Q: The target is the S1 motif domain of exosome complex component Rrp4 from Methanothermus fervidus: NDSVIGKVVDVKFARWIVDIRSPYSAILPVSEVIDKGKKNLEEIFGIGDTLFLKIIEVDEVKKVKLGLH

The starting antibody Fv is: VH: EVQLVQSGAEVKKPGESLKISCKGSGYNFANNDIGWVRQMPGKGLEWMGIIHPGFSLIRYSPSFQGQVTISADKSITTAYLQWSSLKASDTAMYYCARTYNDLSPPYDHWGQGTLVTVSS VL: DIVMTQTPLSSPVTLGQPASISCRSSQSLNLRVRYGGLYWLQQRPGQPPRLLIYEASNRLSGVPDRFSGSGAGTDFTLKISRVEAEDVGVYYCMQSDKSPDTFGGGTKVEIK

The two are predicted to dock like this:
Amino acid sequence: NDSVIGKVVDVKFARWIVDIRSPYSAILPVSEVIDKGKKNLEEIFGIGDTLFLKIIEVDEVKKVKLGLH
Amino acid sequence: EVQLVQSGAEVKKPGESLKISCKGSGYNFANNDIGWVRQMPGKGLEWMGIIHPGFSLIRYSPSFQGQVTISADKSITTAYLQWSSLKASDTAMYYCARTYNDLSPPYDHWGQGTLVTVSS
Amino acid sequence: DIVMTQTPLSSPVTLGQPASISCRSSQSLNLRVRYGGLYWLQQRPGQPPRLLIYEASNRLSGVPDRFSGSGAGTDFTLKISRVEAEDVGVYYCMQSDKSPDTFGGGTKVEIK
Repeated sequence: NDSVIGKVVDVKFARWIVDIRSPYSAILPVSEVIDKGKKNLEEIFGIGDTLFLKIIEVDEVKKVKLGLH
Repeated sequence: EVQLVQSGAEVKKPGESLKISCKGSGYNFANNDIGWVRQMPGKGLEWMGIIHPGFSLIRYSPSFQGQVTISADKSITTAYLQWSSLKASDTAMYYCARTYNDLSPPYDHWGQGTLVTVSS
Repeated sequence: DIVMTQTPLSSPVTLGQPASISCRSSQSLNLRVRYGGLYWLQQRPGQPPRLLIYEASNRLSGVPDRFSGSGAGTDFTLKISRVEAEDVGVYYCMQSDKSPDTFGGGTKVEIK
């Protein structure tokens, strides 16, 4: 049930890249944000947005999957 | 196990239409991107574009925008690459590859390829 | 588009000896805060490409440890510490940092 504050640093195809102020690399996939409809990811979260997120998964090479609460 | 199985080789004439397929299995097809890559005979690899099947998000390489159509049918876990009017210069091997939007690196699984031959 | 330049174009090598392949990008690639970055693919004769290395230095599961990747910024290297017969093929670097994804021109590794 871990939570983190992160800042959007890039918007990729179907995911946001999030800086969580750690050596861990973090992504927020579109599947964790929307079910259907909206297709312009920048209109949801843009570069510079600060988000309060949950940690869903961490792999052994310090990659982090994030989600919304 | 993750598998991408592509449709069989095609021999076509200029001006004909064609739709080739890439069927994914062993993973959540709707939540994972499929990219298409062209390899002309004796040449290197060229990125054509990408689709996220669950959200119908599509992005084309500028070199291929308007030249091909990428689509998917998530009910049968299949992505498609399609031409309305083939040219001899479309002769190539076409690969699909999974790019995952979770923790998996892009291009971690590839289809076996579909050889398309367009003879004038 | 980011241009990826590979050298050499062909690398004939004696069995058991090392091989080194260089890849240079036209723009700096950010490997720390982005998924994407620099990748190495192997294409054996008659086969589809296969991912070996992701994010410059991470070996995909099942790839032998004789393959190693290094580099940052614009300069990247793939090394094969002891070339085996099964390593014959064409090796591509690829970037997925900025759309469109782009590939290097390829390096053919062959046994002399």

Where do they meet?

A: Heavy-chain CDR-H1 and CDR-H2 gather around target Phe13, while CDR-H3 and the light chain reach a charged surface that includes target Lys12, Lys63 and Lys65. Numbering is sequential along each chain, not an antibody scheme. All structures and binding outcomes here are computed, not measured.

Q: The first variant has tyrosine in place of heavy-chain Asp33, which touches target Phe13, and tryptophan in place of light-chain Val33, which grazes target Ile17. Would you keep it or drop it?

A: Either way; predicted binding hardly shifts. The tyrosine meets target Phe13 and Ala14, and the tryptophan covers target Val9, Ile17 and Asp19. Heavy-chain His52 loses its contacts, perhaps cancelling the gains. The start remains the parent, the best design so far.

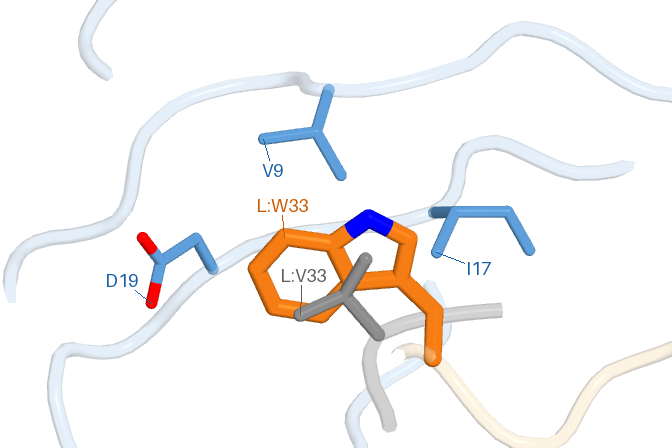
Tryptophan in place of light-chain Val33 near target Val9, Ile17 and Asp19, with the old side chain gray, the new one orange and target residues blue. In every panel, a dashed line is a polar contact in that particular model; some don't hold up in repeat predictions, and the text doesn't count them.

Q: Heavy-chain Leu57 touches target Phe13, Ala14 and Lys39, and heavy-chain Leu103 lies against target Glu57, Asp59 and Lys63 through Lys65. Is binding enhanced by valine in place of Leu57 and histidine in place of Leu103?

A: No, it is predicted to fall sharply. No reliable pose emerges, so contacts cannot explain the loss.

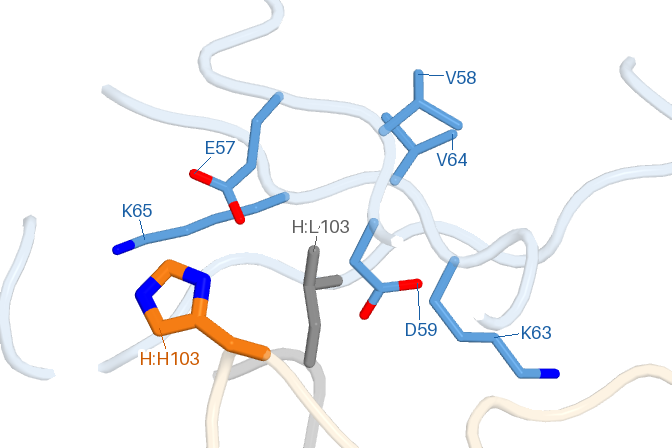
Histidine in place of heavy-chain Leu103, with target Glu57, Asp59, Lys63 and Lys65.

Q: What's the likely effect of that same valine with threonine in place of light-chain Arg32, which brushes target Ser25?

A: A loss in binding is predicted, again with an uncertain pose. The shorter valine may reach the target poorly, but neither variant isolates it.

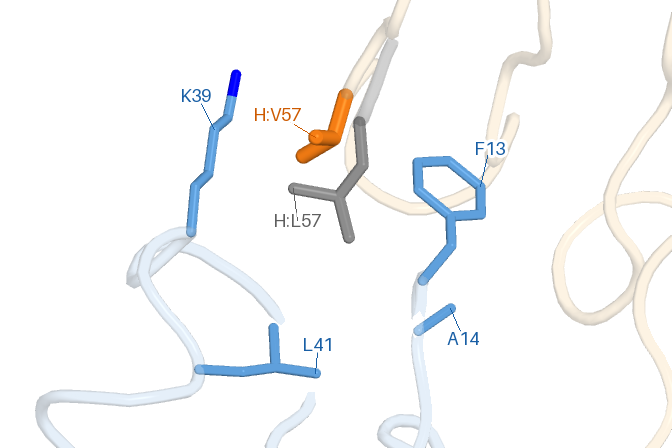
Valine in place of heavy-chain Leu57, laid onto the parent's pose beside target Phe13, Ala14 and Lys39.

Q: Heavy-chain Phe55 touches target Val30, Ser31 and Lys36, and light-chain Tyr35 touches target Lys63. Would you keep leucine in place of Phe55 with aspartate in place of Tyr35?

A: It makes little difference to predicted binding, so the parent stays. Leucine retains only target Val30, while aspartate forms a salt bridge with target Lys63 that may compensate.

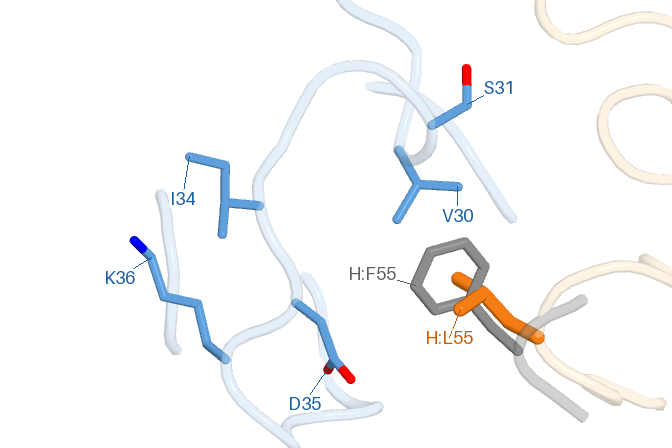
Leucine in place of heavy-chain Phe55, with target Val30, Ser31 and Lys36.

Q: Heavy-chain Ile50 and Arg59 both rest against target Phe13. Does glutamate in place of Ile50, with threonine in place of Arg59, enhance binding?

A: No, predicted binding is greatly diminished. There is no dependable pose to inspect, though burying a negative charge beside a phenyl ring is plausibly costly.

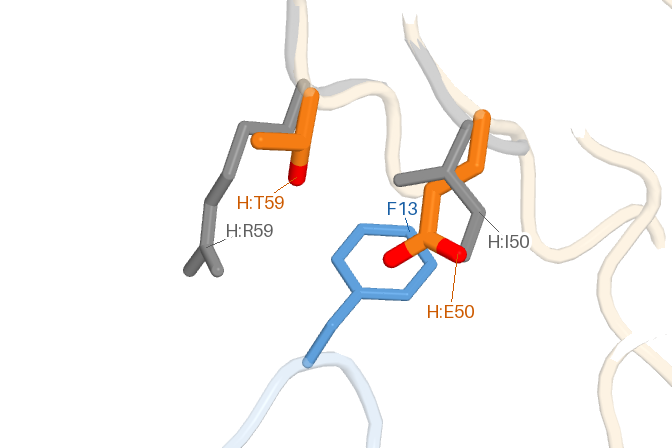
Glutamate and threonine in place of heavy-chain Ile50 and Arg59, laid onto the parent's pose beside target Phe13.

Q: Light-chain Val33 and Ser96 only skim target Ile17 and Lys12, respectively. What should isoleucine in place of Val33 and aspartate in place of Ser96 do?

A: A gain in binding is predicted, and this becomes the parent. Isoleucine makes no stable contact, and aspartate still only skims target Lys12. Charge attraction may help, but the contacts don't explain the gain.

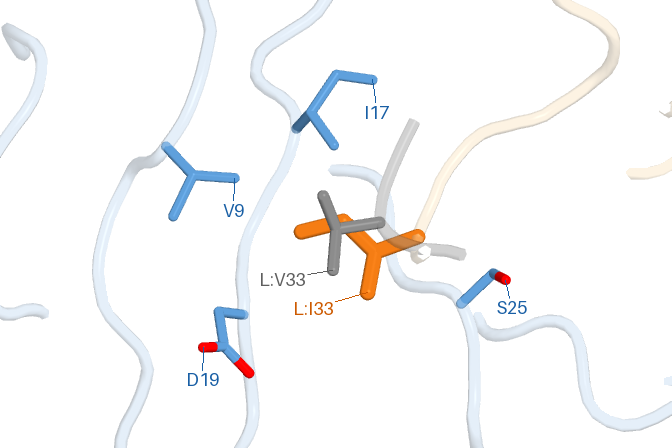
Isoleucine in place of light-chain Val33, with target Val9, Ile17, Asp19 and Ser25.

Q: Heavy-chain Arg59 touches target Phe13, and heavy-chain Asn101 has a backbone hydrogen bond with target Arg15. Would you keep lysine in place of Arg59 with glutamate in place of Asn101?

A: Keep them; predicted binding improves, and both carry forward. Lysine still touches target Phe13, while glutamate has no lasting contact, leaving the reason unclear.

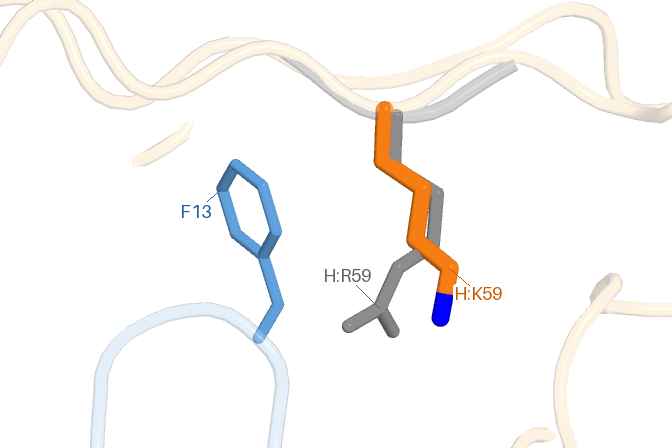
Lysine in place of heavy-chain Arg59, with target Phe13.

Q: Heavy-chain Asp102 pairs with target Lys65 but sits near the like-charged target Glu57; heavy-chain Glu101 and Pro106 lack stable contacts. Is binding enhanced by asparagine in place of Glu101, glutamate in place of Asp102 and tyrosine in place of Pro106?

A: Yes, greatly in the prediction, making this the parent. The restored Asn101 hydrogen-bonds to target Asp59. Glu102 keeps the salt bridge, touches target Pro29, hydrogen-bonds to target Ser31 and has a backbone hydrogen bond with target Arg15. Tyr106 merely grazes target Val61, while heavy-chain Tyr100 gains a hydrogen bond to target Glu60. Glutamate's extra reach may let the loop settle better, though no mutation can take sole credit.

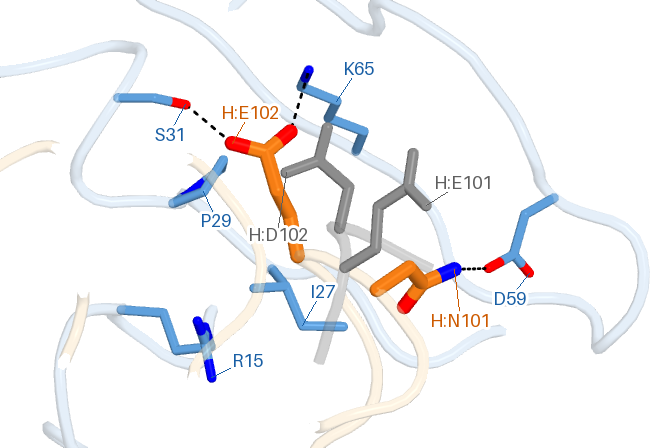
Glutamate and asparagine in place of heavy-chain Asp102 and Glu101, with target Arg15, Ser31, Asp59 and Lys65.

Q: Light-chain Arg34 has backbone hydrogen bonds with target Ser25 and Lys63. Light-chain Tyr35 now lies against target Lys12, Arg15, Ile17 and Ile27, hydrogen-bonding to Arg15. What's the likely effect of methionine in place of Arg34 and glutamate in place of Tyr35?

A: The predicted effect is a loss in binding. Methionine touches only target Lys12, and glutamate only target Lys63. Losing both the ring's broad packing and the loop's backbone bonds probably matters.

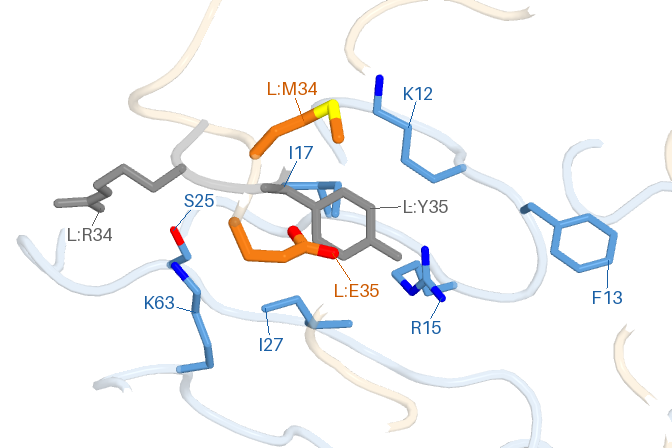
Methionine and glutamate in place of light-chain Arg34 and Tyr35, with target Lys12, Arg15, Ser25 and Lys63.

Q: Heavy-chain Glu102 and light-chain Glu55 form salt bridges with target Lys65 and Lys63, respectively. Would you keep glutamine in place of Glu102 with threonine in place of Glu55?

A: Drop them; predicted binding suffers badly. The pose shifts, glutamine keeps just a hydrogen bond to target Lys65, and threonine scarcely reaches target Lys63. This suggests that one or both lysines need an acidic partner.

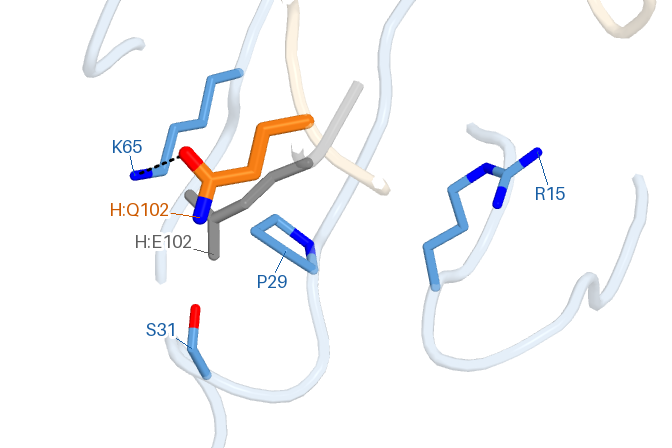
Glutamine in place of heavy-chain Glu102, with target Arg15, Pro29, Ser31 and Lys65.

Q: Is binding enhanced by arginine in place of heavy-chain Lys59, on target Phe13, with aspartate in place of light-chain Tyr35, on the patch around target Arg15?

A: No, it is predicted to diminish. Arginine keeps target Phe13, but aspartate touches only target Ile17. The earlier variant with this aspartate holds level, perhaps because tyrosine has less to lose in that parent.

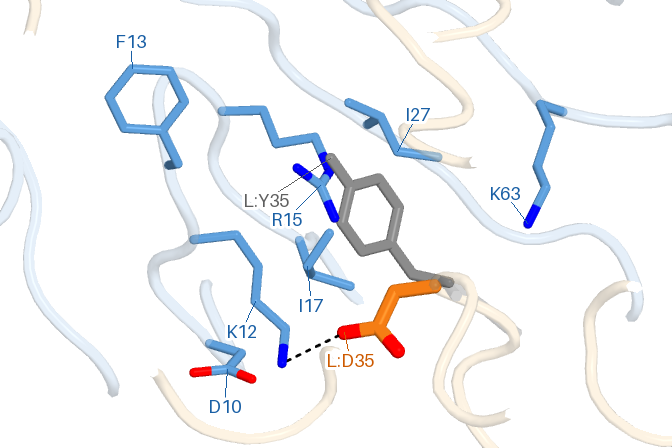
Aspartate in place of light-chain Tyr35, with target Lys12, Arg15, Ile17 and Ile27.

Q: Heavy-chain Leu103 touches target Ile27, Asp59, Lys63 and Lys65. What do you expect from isoleucine in its place, with arginine in place of light-chain Tyr35, on that same Arg15 patch, and aspartate in place of light-chain Glu55, which pairs with target Lys63?

A: A loss in binding is expected. Isoleucine keeps leucine's partners and aspartate keeps the salt bridge, but arginine turns to target Ser25. The vacated tyrosine patch is a plausible cause.

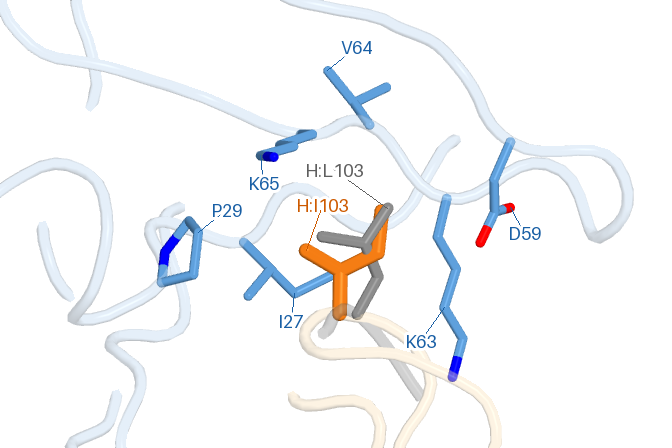
Isoleucine in place of heavy-chain Leu103, with target Ile27, Pro29, Asp59, Lys63 and Lys65.

Q: Heavy-chain Ile50 and Leu57 flank target Phe13, the leucine also reaching target Ala14, Val30 and Lys39. Light-chain Asp97 pairs with target Lys12. Would you keep tyrosine in place of Ile50, methionine in place of Leu57 and tyrosine in place of Asp97?

A: Drop them; computed binding falls steeply. Both heavy-chain replacements touch only target Phe13, and light-chain Tyr97 keeps a backbone hydrogen bond to target Lys12 without the salt bridge. The pose shifts, possibly through crowding, and CDR-H3 loses its hydrogen bonds to target Asp59 and Glu60.

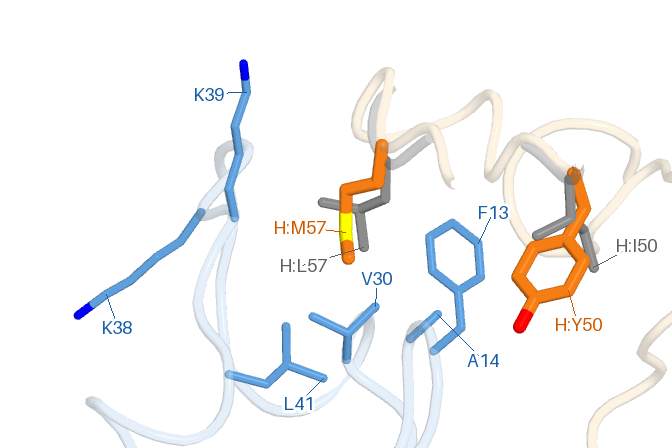
Tyrosine and methionine in place of heavy-chain Ile50 and Leu57, with target Phe13, Ala14, Val30 and Lys39.

Q: Heavy-chain Asp33 touches target Phe13 and now pairs with target Arg15; heavy-chain Tyr100 hydrogen-bonds to target Glu60. Does threonine in place of Asp33, with phenylalanine in place of Tyr100, enhance binding?

A: No, modelled binding weakens. Both still lie against the target, but threonine lacks the charge for the salt bridge and phenylalanine the hydroxyl for the hydrogen bond. Packing alone seems insufficient.

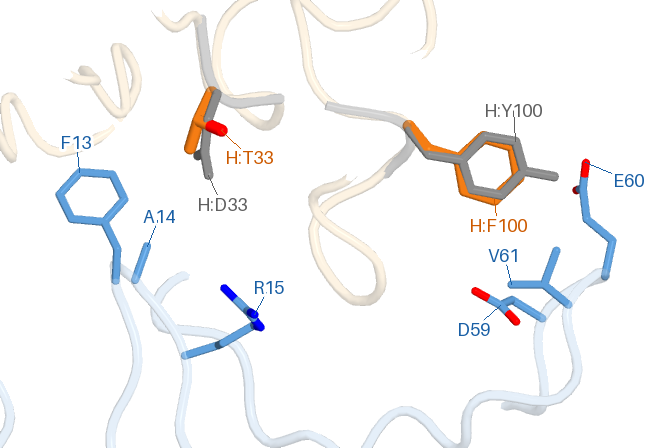
Threonine and phenylalanine in place of heavy-chain Asp33 and Tyr100, with target Phe13, Arg15, Glu60 and Val61.

Q: Heavy-chain Phe55 covers target Val30, Ser31, Ile34 and Asp35, heavy-chain Lys59 touches target Phe13, and light-chain Arg34 bonds to target Ser25 and Lys63. What's the likely effect of asparagine in place of Phe55, arginine in place of Lys59 and glycine in place of Arg34?

A: Binding is predicted to weaken. Asparagine retains only target Val30, arginine stays on target Phe13, and glycine makes its backbone bond with target Arg15 instead. Reduced packing and a looser light-chain loop may both contribute.

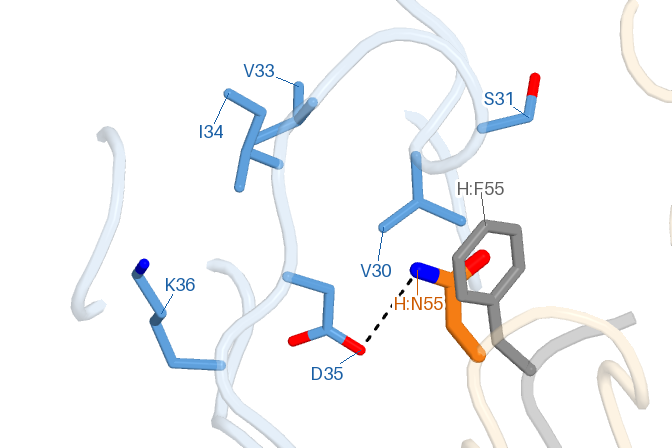
Asparagine in place of heavy-chain Phe55, with target Val30, Ser31, Ile34 and Asp35.

Q: Heavy-chain His52 touches target Phe13, Ala14 and Val30. Would you keep asparagine in its place, with leucine in place of heavy-chain Phe55, on the patch from target Val30 to Asp35?

A: Drop them; predicted binding is far weaker. Asparagine keeps only target Phe13, and leucine only target Val30. Since an earlier variant tolerates this leucine, the cost may come from replacing histidine, losing both rings, or the different parent.

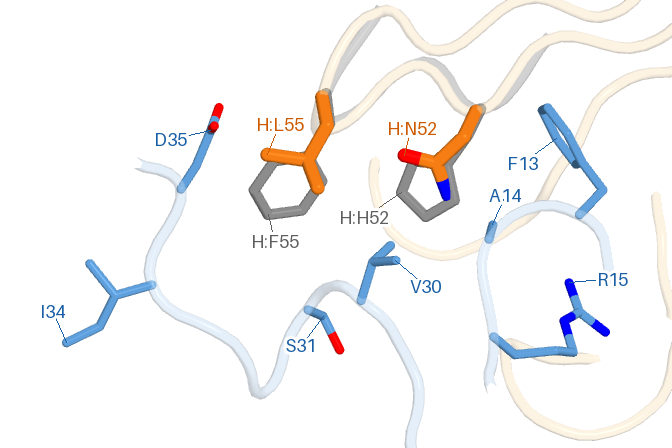
Asparagine and leucine in place of heavy-chain His52 and Phe55, with target Phe13, Ala14, Val30 and Ile34.

Q: Which design comes out best?

A: The parent that introduces heavy-chain Glu102, with a confidently modelled interface and far better predicted binding than the start. It also carries heavy-chain Lys59 and Tyr106, and light-chain Ile33 and Asp96: VH: EVQLVQSGAEVKKPGESLKISCKGSGYNFANNDIGWVRQMPGKGLEWMGIIHPGFSLIKYSPSFQGQVTISADKSITTAYLQWSSLKASDTAMYYCARTYNELSPYYDHWGQGTLVTVSS VL: DIVMTQTPLSSPVTLGQPASISCRSSQSLNLRIRYGGLYWLQQRPGQPPRLLIYEASNRLSGVPDRFSGSGAGTDFTLKISRVEAEDVGVYYCMQDDKSPDTFGGGTKVEIK

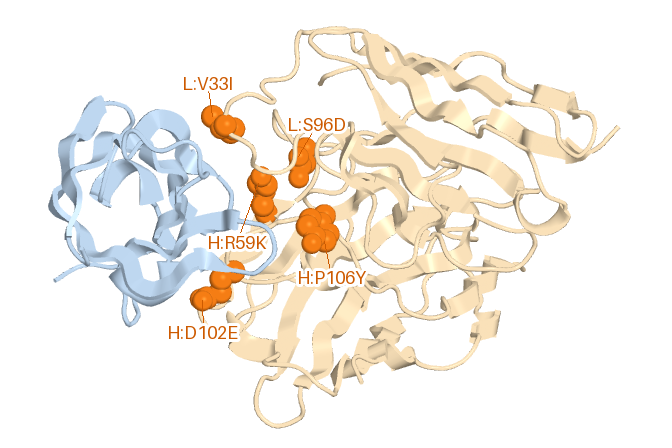
The final complex, with the target pale blue, the binder pale orange and side chains that differ from the start as orange spheres.

Q: What does this target want from a binder?

A: The predictions favor snug packing around target Phe13 and Val30, from aliphatic heavy-chain Ile50 and Leu57 and the rings of heavy-chain His52 and Phe55. They also favor light-chain Tyr35 across target Arg15, Ile17 and Ile27, and nonpolar heavy-chain Leu103 against target Lys63 and Lys65.

Acidic side chains suit the target's positive charges: heavy-chain Asp33 and Glu102 meet target Arg15 and Lys65, while light-chain Glu55 and Asp97 meet target Lys63 and Lys12. Target Asp59 and Glu60 take neutral hydrogen-bond donors, heavy-chain Asn101 and Tyr100.

Because the mutations come in groups, individual roles remain inferences. Overall, the predictions argue against neutralizing those acids, removing well-seated rings, or putting charge or bulk at heavy-chain position 50.